# Designing a minibinder against a YCII-related protein

Target, a YCII-related domain-containing protein from Bacteroidota: MFFIVRSQDHADKLAVRQEFTADHKAFLAKYTDQILIPGTLFLEEGGAAQGSIWIIKADSKEEVEKICLQDPFRINGLRKSVEIFIWSRVFPDKQVTI

Starting binder, 79 residues: SARRRRELAELAEIFIEILRRPGPNPADVIAEYLRRHFSSPESRRDVRYLLKMFDYAAEKYGVRGPALERVRAEMRRLA

Predicted starting complex, target first:
């Protein structure tokens, strides 16, 4: 089953992102089997990070919630919001390399 | 069931790992999770087991402090 995690960051907590980037990358690496495509959102090229969209493969929404709980950015108060969606592909047989 | 008990033991280890890390609000993220998933009367037996496994993991990894005590208090309230 596939999920999307959409997060927004607090605009005034850039220091948290800077301080915990290494811990965040280690967290993503730990869950590489579930967090298939972690991505950061920007409004403009070269601008400040706004939040994220992750593509996740997992067996349940509860499993995704347990993973999201461990994000150092969330633990340290960067995330203004974190939303979890079930994601259904319109063309499930189509493969795309990014 | 044995599967559910393994799940709760794993969750307890996750809580302790969060509490071992530096940060301003580790107890807040755990407390929110507990309120969302463990607030119903049907969860009380699970919360009691989760608290038991939480205390075991805290001792195993030497985790102490106000954040841990706040999480313990929240689980006692829900139990």
């Amino acid at each position: 089953m596939f999920f999307i995690v959409r997060s927004q960051d607090h605009a005034d907590k850039l220091a948290v992102r800077q301080e915990f980037t290494a811990d965040h990358k280690a967290f993503l690496a730990k869950y590489t089997d579930q967090i298939l495509i972690p991505g950061t959102l920007f409004l403009e090229e070269g601008g400040a990070a706004q939040g994220s969209i992750w593509i996740i493969k997992a067996d349940s929404k509860e499993e995704v919630e347990k993973i999201c709980l461990q994000d150092p950015f969330r633990i340290n108060g960067l995330r203004k919001s974190v939303e979890i969606f079930i994601w259904s592909r319109v063309f499930p047989d189509k493969q795309v390399t990014i | 069931s044995a599967r559910r008990r393994r799940e709760l033991a794993e969750l307890a280890e996750i809580f302790i790992e969060i509490l071992r890390r530096p940060g301003p609000n580790p107890a807040d993220v755990i407390a929110e999770y507990l309120r969302r998933h463990f607030s119903s009367p049907e969860s009380r037996r699970d919360v009691r087991y989760l608290l038991k496994m939480f205390d075991y993991a805290a001792e195993k990894y030497g985790v102490r402090g106000p954040a841990l005590e706040r999480v313990r208090a929240e689980m006692r309230r829900l139990a």

The site is largely helical, combining the target's hydrophobic L69 and I75 with polar Q70 and N76 and charged E62, E65, K66 and R74. The binder approaches it with helix 1, helix 2 and the loop between them. All structures and outcomes here are computed rather than measured.

Each variant is built on and compared with the current lead, initially the starting binder. Substitutions are always in the binder.

## Variant 1

Q: What does I14F + R36Q do?

A: It underperforms in silico. In the current lead, I14 on helix 1 rests against the target's Q70, and R36 on helix 2 lies near the target's similarly charged R74. Glutamine removes that charge, while phenylalanine may be too bulky, but no reliable pose emerges to distinguish their effects.

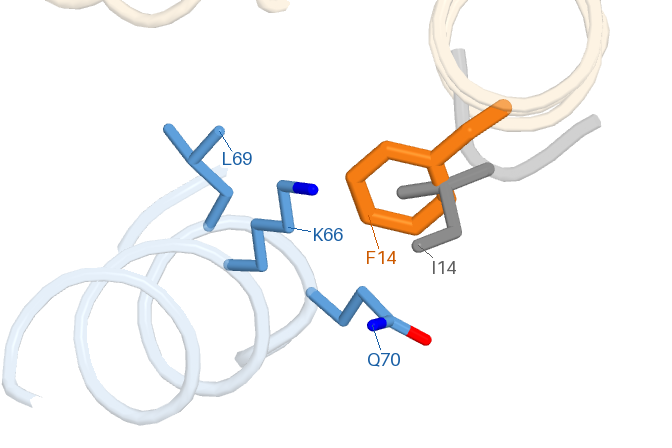
I14F near target K66, L69 and Q70, with the old side chain gray, the new one orange and target residues blue. Only one of the repeated predictions is pictured each time, with dashes for its possible hydrogen bonds; the discussion ignores those that don't recur across predictions.

## Variant 2

Q: How does F15Y + G23D + P24G fare?

A: The predicted effect is negative, and the binder's placement becomes uncertain. Its F15 had covered target L69, while loop residues P24 and, faintly, G23 met target N76. A hydroxyl beside leucine, a new charge or a floppier loop could each be responsible.

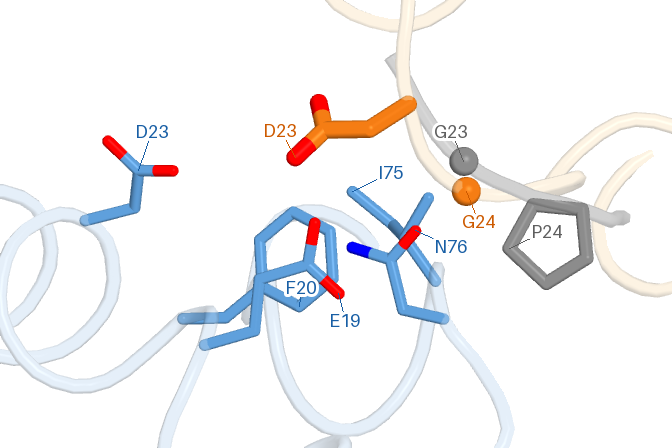
G23D + P24G laid onto the earlier design's pose, near target D23, I75 and N76.

## Variant 3

Q: What follows from P22T + V29G?

A: The modelled interaction is essentially unchanged, so the current lead stays. In the loop, threonine grazes target F20 and N76 as proline did. On helix 2, glycine gives up most of valine's contact with target L69. New packing of binder I18 on target Q70 and binder Y33 on target K66 may compensate.

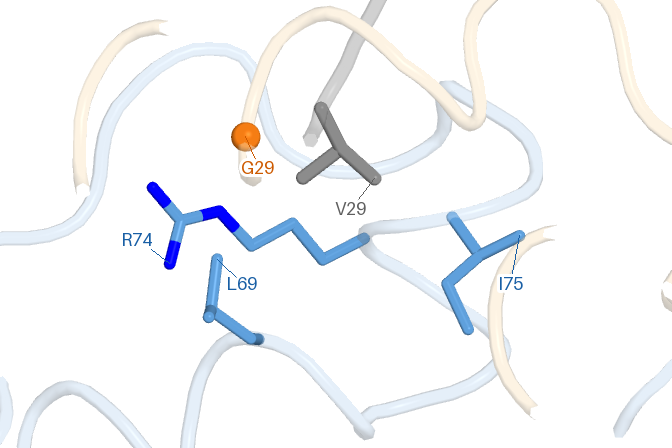
V29G beside target L69, R74 and I75.

## Variant 4

Q: What happens with I18E + R21E + R36Q?

A: The modelled interaction gets weaker, with no dependable pose. Binder I18, on helix 1, had nestled against target L69 and I75, an unfavorable setting for a carboxylate. Binder R21 had brushed target D23, which glutamate could repel. Both are plausible costs, though neither is separated from R36Q.

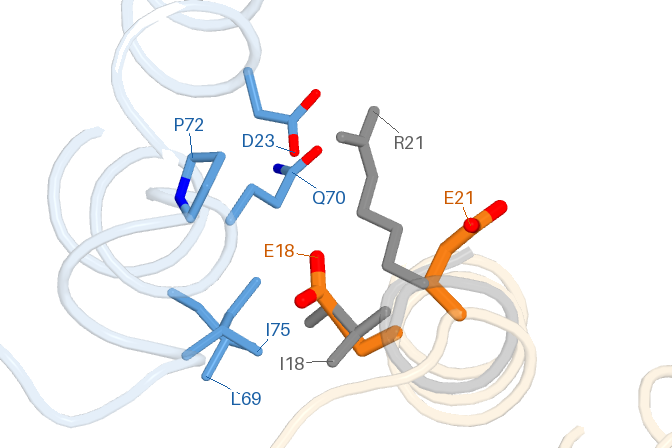
I18E + R21E near target D23, L69, Q70, P72 and I75.

## Variant 5

Q: What comes of P26A + Y33F + R36S, all on helix 2?

A: This variant outperforms in silico and becomes the current lead. F33 keeps tyrosine's contacts with target E65 and L69 and adds K66. S36 makes no lasting contact, ending the proximity of like charges at target R74. A26 skims target I75 as proline did, while neighboring binder N25 gains a backbone-to-backbone hydrogen bond to I75. Better packing, less repulsion and a repositioned backbone could all contribute.

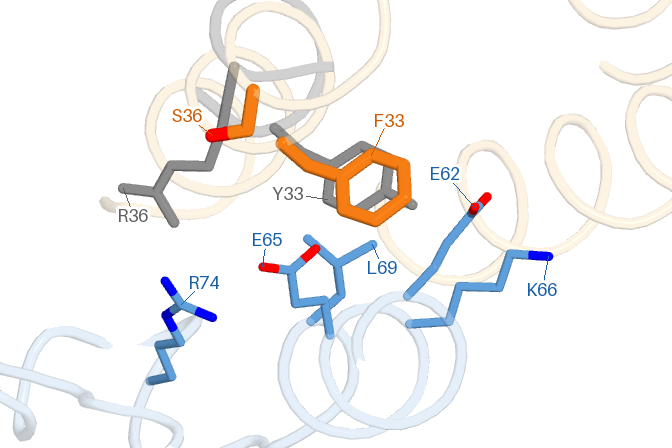
Y33F + R36S facing target E62, E65, K66, L69 and R74.

## Variant 6

Q: What does I18V do on its own?

A: The modelled interaction gets much stronger, and this becomes the current lead. Isoleucine touched target L69, Q70 and I75; valine, one carbon smaller, keeps Q70 and I75. Meanwhile, binder F33 now reaches target E62. The smaller hydrophobic side chain probably lets the helices settle more comfortably against the site.

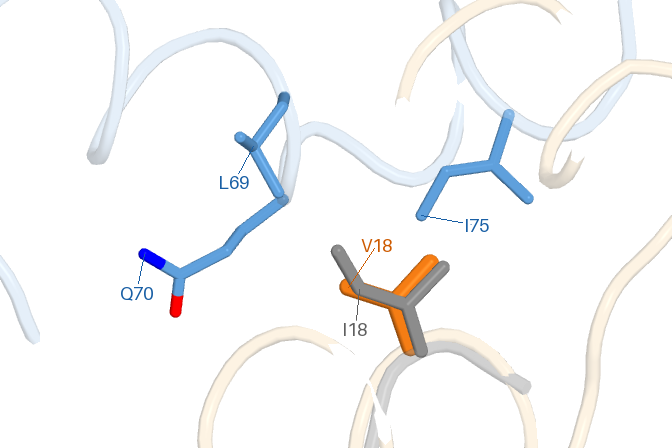
I18V beside target L69, Q70 and I75.

## Variant 7

Q: How does F33L compare?

A: It is predicted to destabilize the complex greatly. The binder's phenylalanine spanned target E62, E65, K66 and L69, and with leucine no trustworthy pose is found. Hydrophobicity alone seems insufficient: a broad ring is probably needed to cover both L69 and the carbon stems of the charged residues.

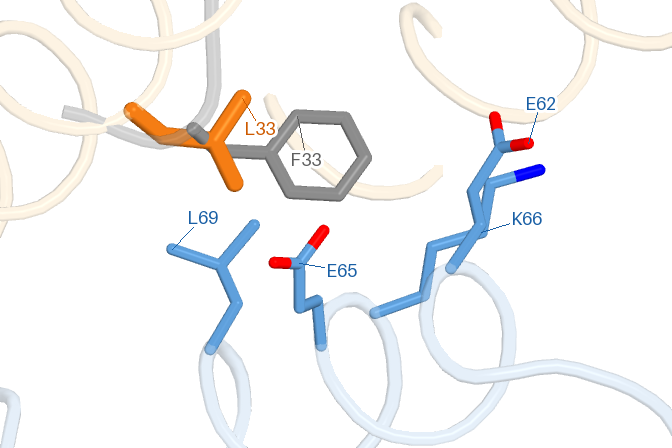
F33L with target E62, E65, K66 and L69.

## Variant 8

Q: What is the effect of I14R + N25E + A26N?

A: The predicted effect is strongly negative, and the pose is unresolved. Binder I14 had packed against target Q70, N25 had both packed and hydrogen-bonded with target I75, and A26 had lightly touched I75. Arginine near target K66 may be repelled, and the other substitutions may disturb the start of helix 2.

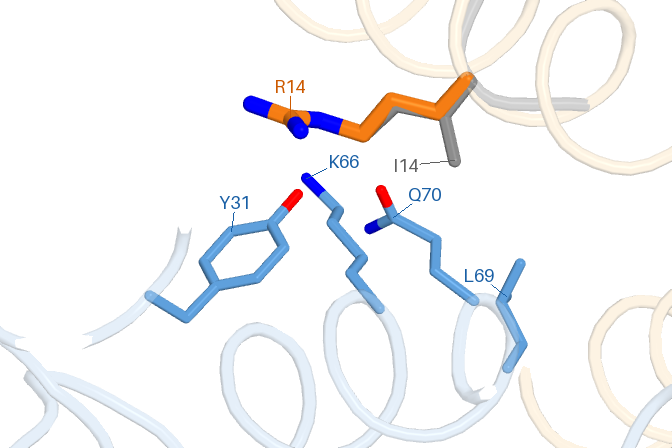
I14R laid onto the earlier design's pose, near target K66, L69 and Q70.

## Variant 9

Q: Where does R21Y + N25E lead?

A: It underperforms badly in silico, again without a credible pose. Binder R21 had only a glancing contact with target D23, whereas N25 sat closely against target I75. Asparagine often caps the start of a helix, so glutamate may unsettle the backbone that bonds to I75. Tyrosine's share remains unknown.

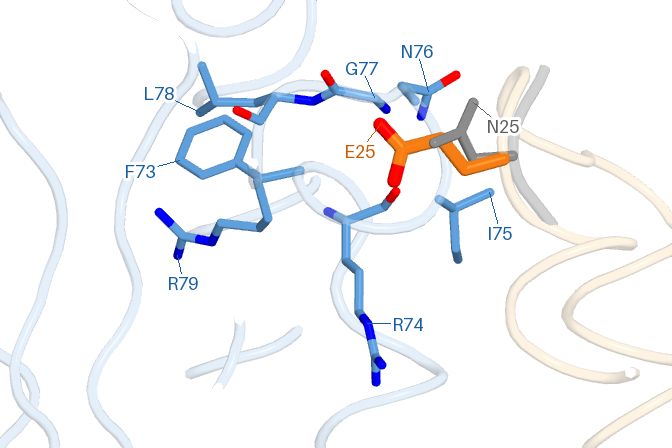
N25E laid onto the earlier design's pose, near target R74, I75, N76 and G77.

## Variant 10

Q: What does P22A + E32R bring?

A: The modelled interaction gets much weaker. On helix 2, the salt bridge from binder E32 to target R74 gives way to neighboring positive charges. In the loop, alanine loses proline's slight contact with target I75 and its rigidity. Either could matter, and new packing of binder I14 on target K66 does not make up the difference.

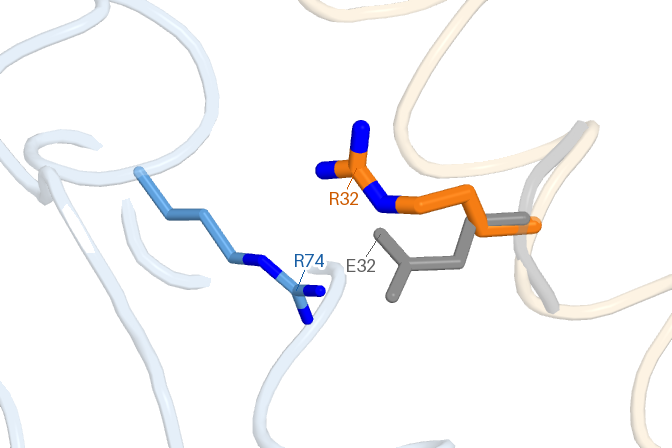
E32R beside target R74.

## Variant 11

Q: How does V18A + G23D + P24L perform?

A: The predicted effect is sharply negative. Binder A18 keeps target I75 but loses Q70, L24 loses proline's contact with target N76, and the new aspartate only skirts I75 and N76. Binder N25 trades its packing and backbone-to-backbone bond with I75 for other hydrogen bonds to the target's R74 and I75 backbone. Binder R21 gains target F20, but the E32 salt bridge disappears. Alanine may be too small, or the altered loop may shift the whole interface.

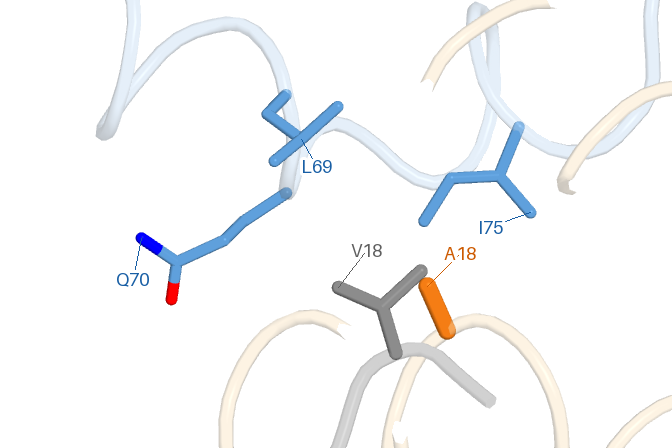
V18A near target L69, Q70 and I75.

## Variant 12

Q: What happens with P22N alone?

A: This loop substitution is predicted to destabilize the complex. Proline's faint contact with target I75 vanishes, and binder F33 slips off target E62. That distant loss suggests that proline helps position the binder in the current lead, although threonine was tolerated in variant 3, on a different background.

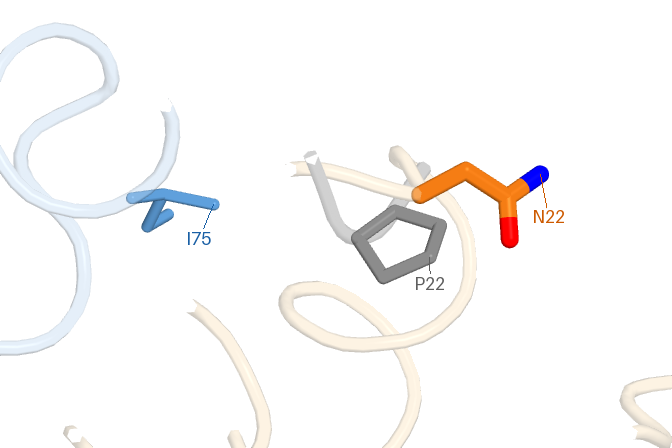
P22N near target I75.

## Variant 13

Q: What results from P24V + E32R + H37Y?

A: The predicted effect is roughly neutral, and the current lead is retained. Binder V24 preserves the contact with target N76. On helix 2, Y37 packs against target E62 and E65 but lacks histidine's hydrogen bond to E65. R32 loses the salt bridge without staying near target R74, and binder I14 gains target K66. Both polar links therefore seem dispensable in this combination, which casts suspicion on P22A in variant 10.

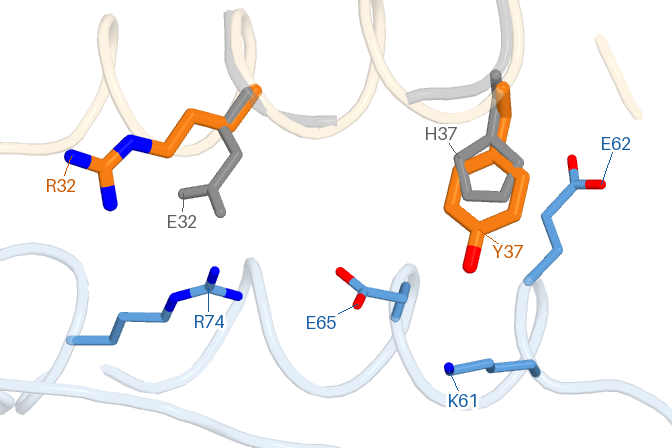
H37Y + E32R with target K61, E62, E65 and R74.

## Variant 14

Q: How does V18I + A31L + F33Y turn out?

A: It underperforms in silico. Binder I18 regains target L69, but Y33 loses target E62, and binder H37 stops packing on E62 and E65. A new salt bridge from binder R4 to E62 does not rescue it. Position 31 makes no sustained contact before or after. The result fits the preference for valine seen in variant 6, without isolating tyrosine's effect.

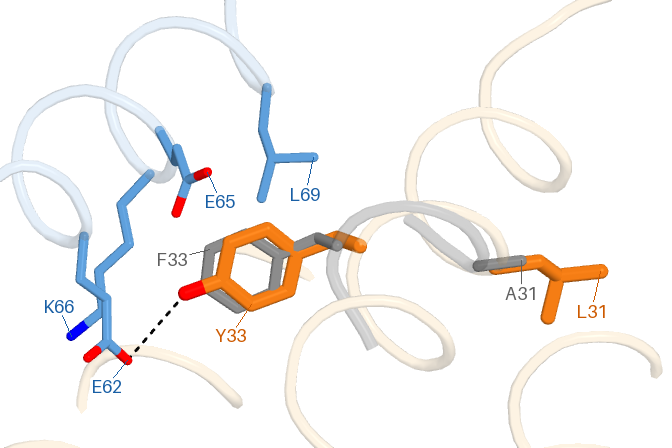
F33Y + A31L with target E62, E65, K66 and L69.

## Variant 15

Q: What about P22V?

A: The modelled interaction gets far weaker, and the binder cannot be placed with confidence. Proline only grazed target I75, so its contacts do not explain this. An effect on loop shape is possible, though branching alone is a doubtful cause, since the tolerated threonine is branched too.

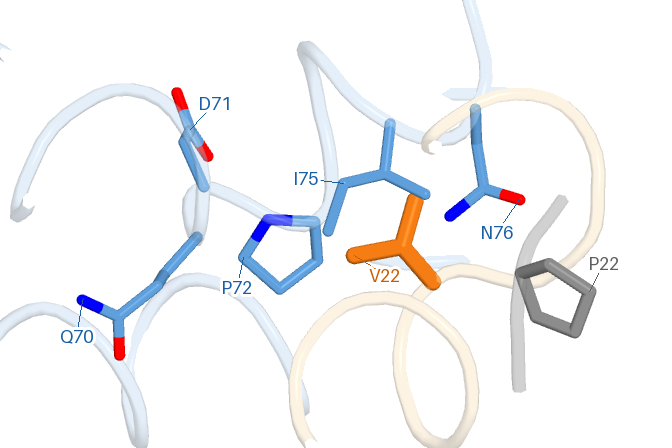
P22V laid onto the earlier design's pose, near target Q70, P72, I75 and N76.

## Variant 16

Q: What does I16V + G23A do?

A: The pair is predicted to stabilize the complex and is carried forward as the current lead. Where glycine skimmed target I75 and N76, alanine packs against I75, and binder I14 adds target K66. The methyl group plausibly fills a small gap and stiffens the loop. Position 16, on helix 1, makes no persistent target contact with either residue but could help indirectly.

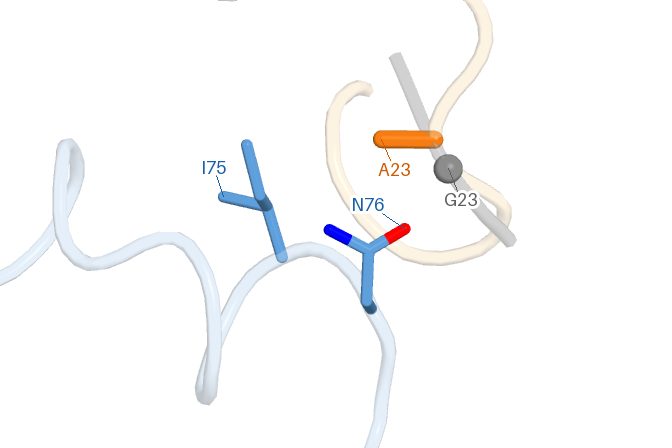
G23A beside target I75 and N76.

## Variant 17

Q: What is the effect of R45E?

A: It performs about equally in silico and is not kept. Neither arginine nor glutamate at this helix 3 position holds a target contact, which probably explains why reversing the charge matters so little.

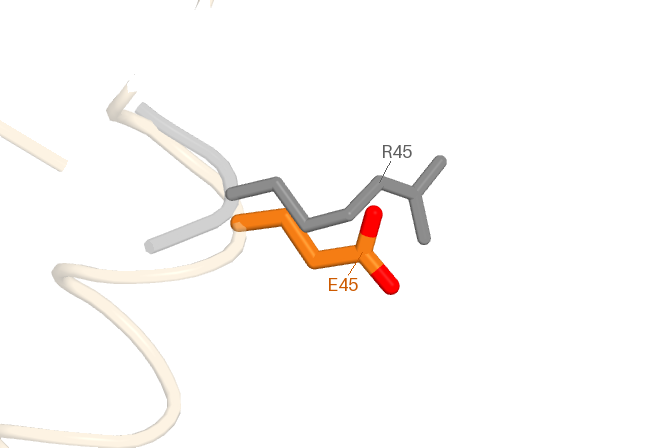
R45E, with no target residue close enough to be drawn.

## Variant 18

Q: How does N25E + V29P + M75I fare?

A: It is predicted to destabilize the complex severely. Binder E25 forms a salt bridge with target K13 and touches G77, but abandons asparagine's packing and backbone bond with target I75. Binder P29 keeps target R74 while losing L69, and binder P24 leaves target N76. Proline may also distort helix 2. The binder's position 75, on helix 4, has no stable target contact either way.

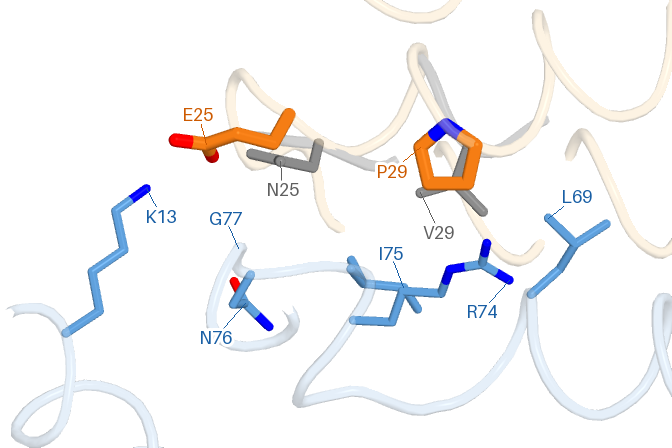
N25E + V29P among target K13, L69, R74, I75, N76 and G77.

## Variant 19

Q: What follows from H37L + V47A?

A: The predicted effect is heavily negative, with no convincing pose. Binder H37 had packed on target E62 and E65 and hydrogen-bonded to E65. Since tyrosine was tolerated without that bond, leucine may fall short by lacking a ring with a polar group. V47, on helix 3, had no regular target contact, but shrinking it could loosen the binder's fold.

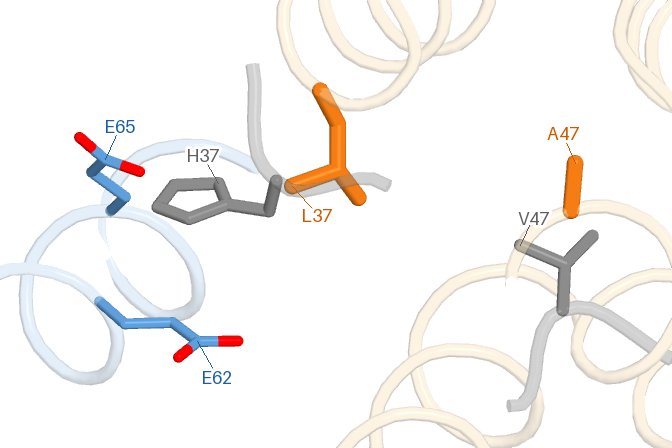
H37L + V47A with target E62 and E65.

## What the target wants

The best design overall is variant 16: SARRRRELAELAEIFVEVLRRPAPNAADVIAEFLRSHFSSPESRRDVRYLLKMFDYAAEKYGVRGPALERVRAEMRRLA

It carries I16V + I18V + G23A + P26A + Y33F + R36S and far outperforms the starting binder in silico, with a confidently predicted interface.

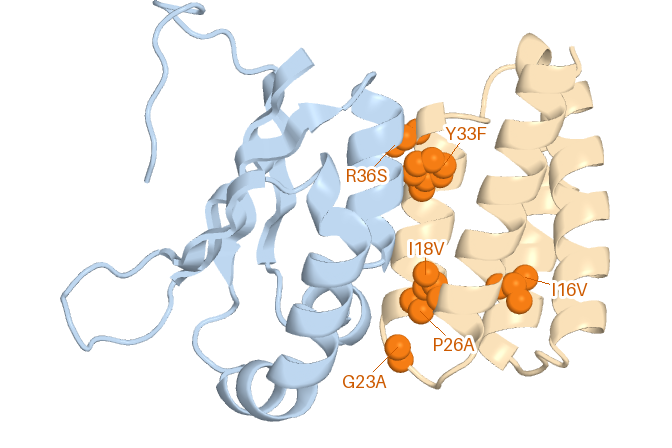
The final complex, with the target pale blue, the binder pale orange and side chains that differ from the start as orange spheres.

The predictions favor closely fitted hydrophobic side chains around target L69 and I75. The clearest evidence is for binder V18 against target Q70 and I75, and for F33 across target E62, E65, K66 and L69. Binder L11, I14, F15 and V29 complete this surface, though none is tested alone.

Around target I75 and N76, the favored binder has P22 apparently shaping the loop, small A23 and A26, a compact residue at 24, and N25 making its backbone hydrogen bond.

At the charged rim, the best model pairs binder E10 with target K66, E32 with target R74, and H37 with target E65, while leaving position 36 small and neutral. The E32 and H37 links appear negotiable, and a tyrosine ring can be tolerated at 37.

The predictions argue against isoleucine at 18, leucine at 33, and asparagine or valine at 22. Acidic residues at 18, 23 or 25, phenylalanine or arginine at 14, proline at 29 and leucine at 37 also merit caution, although they appear only alongside other substitutions.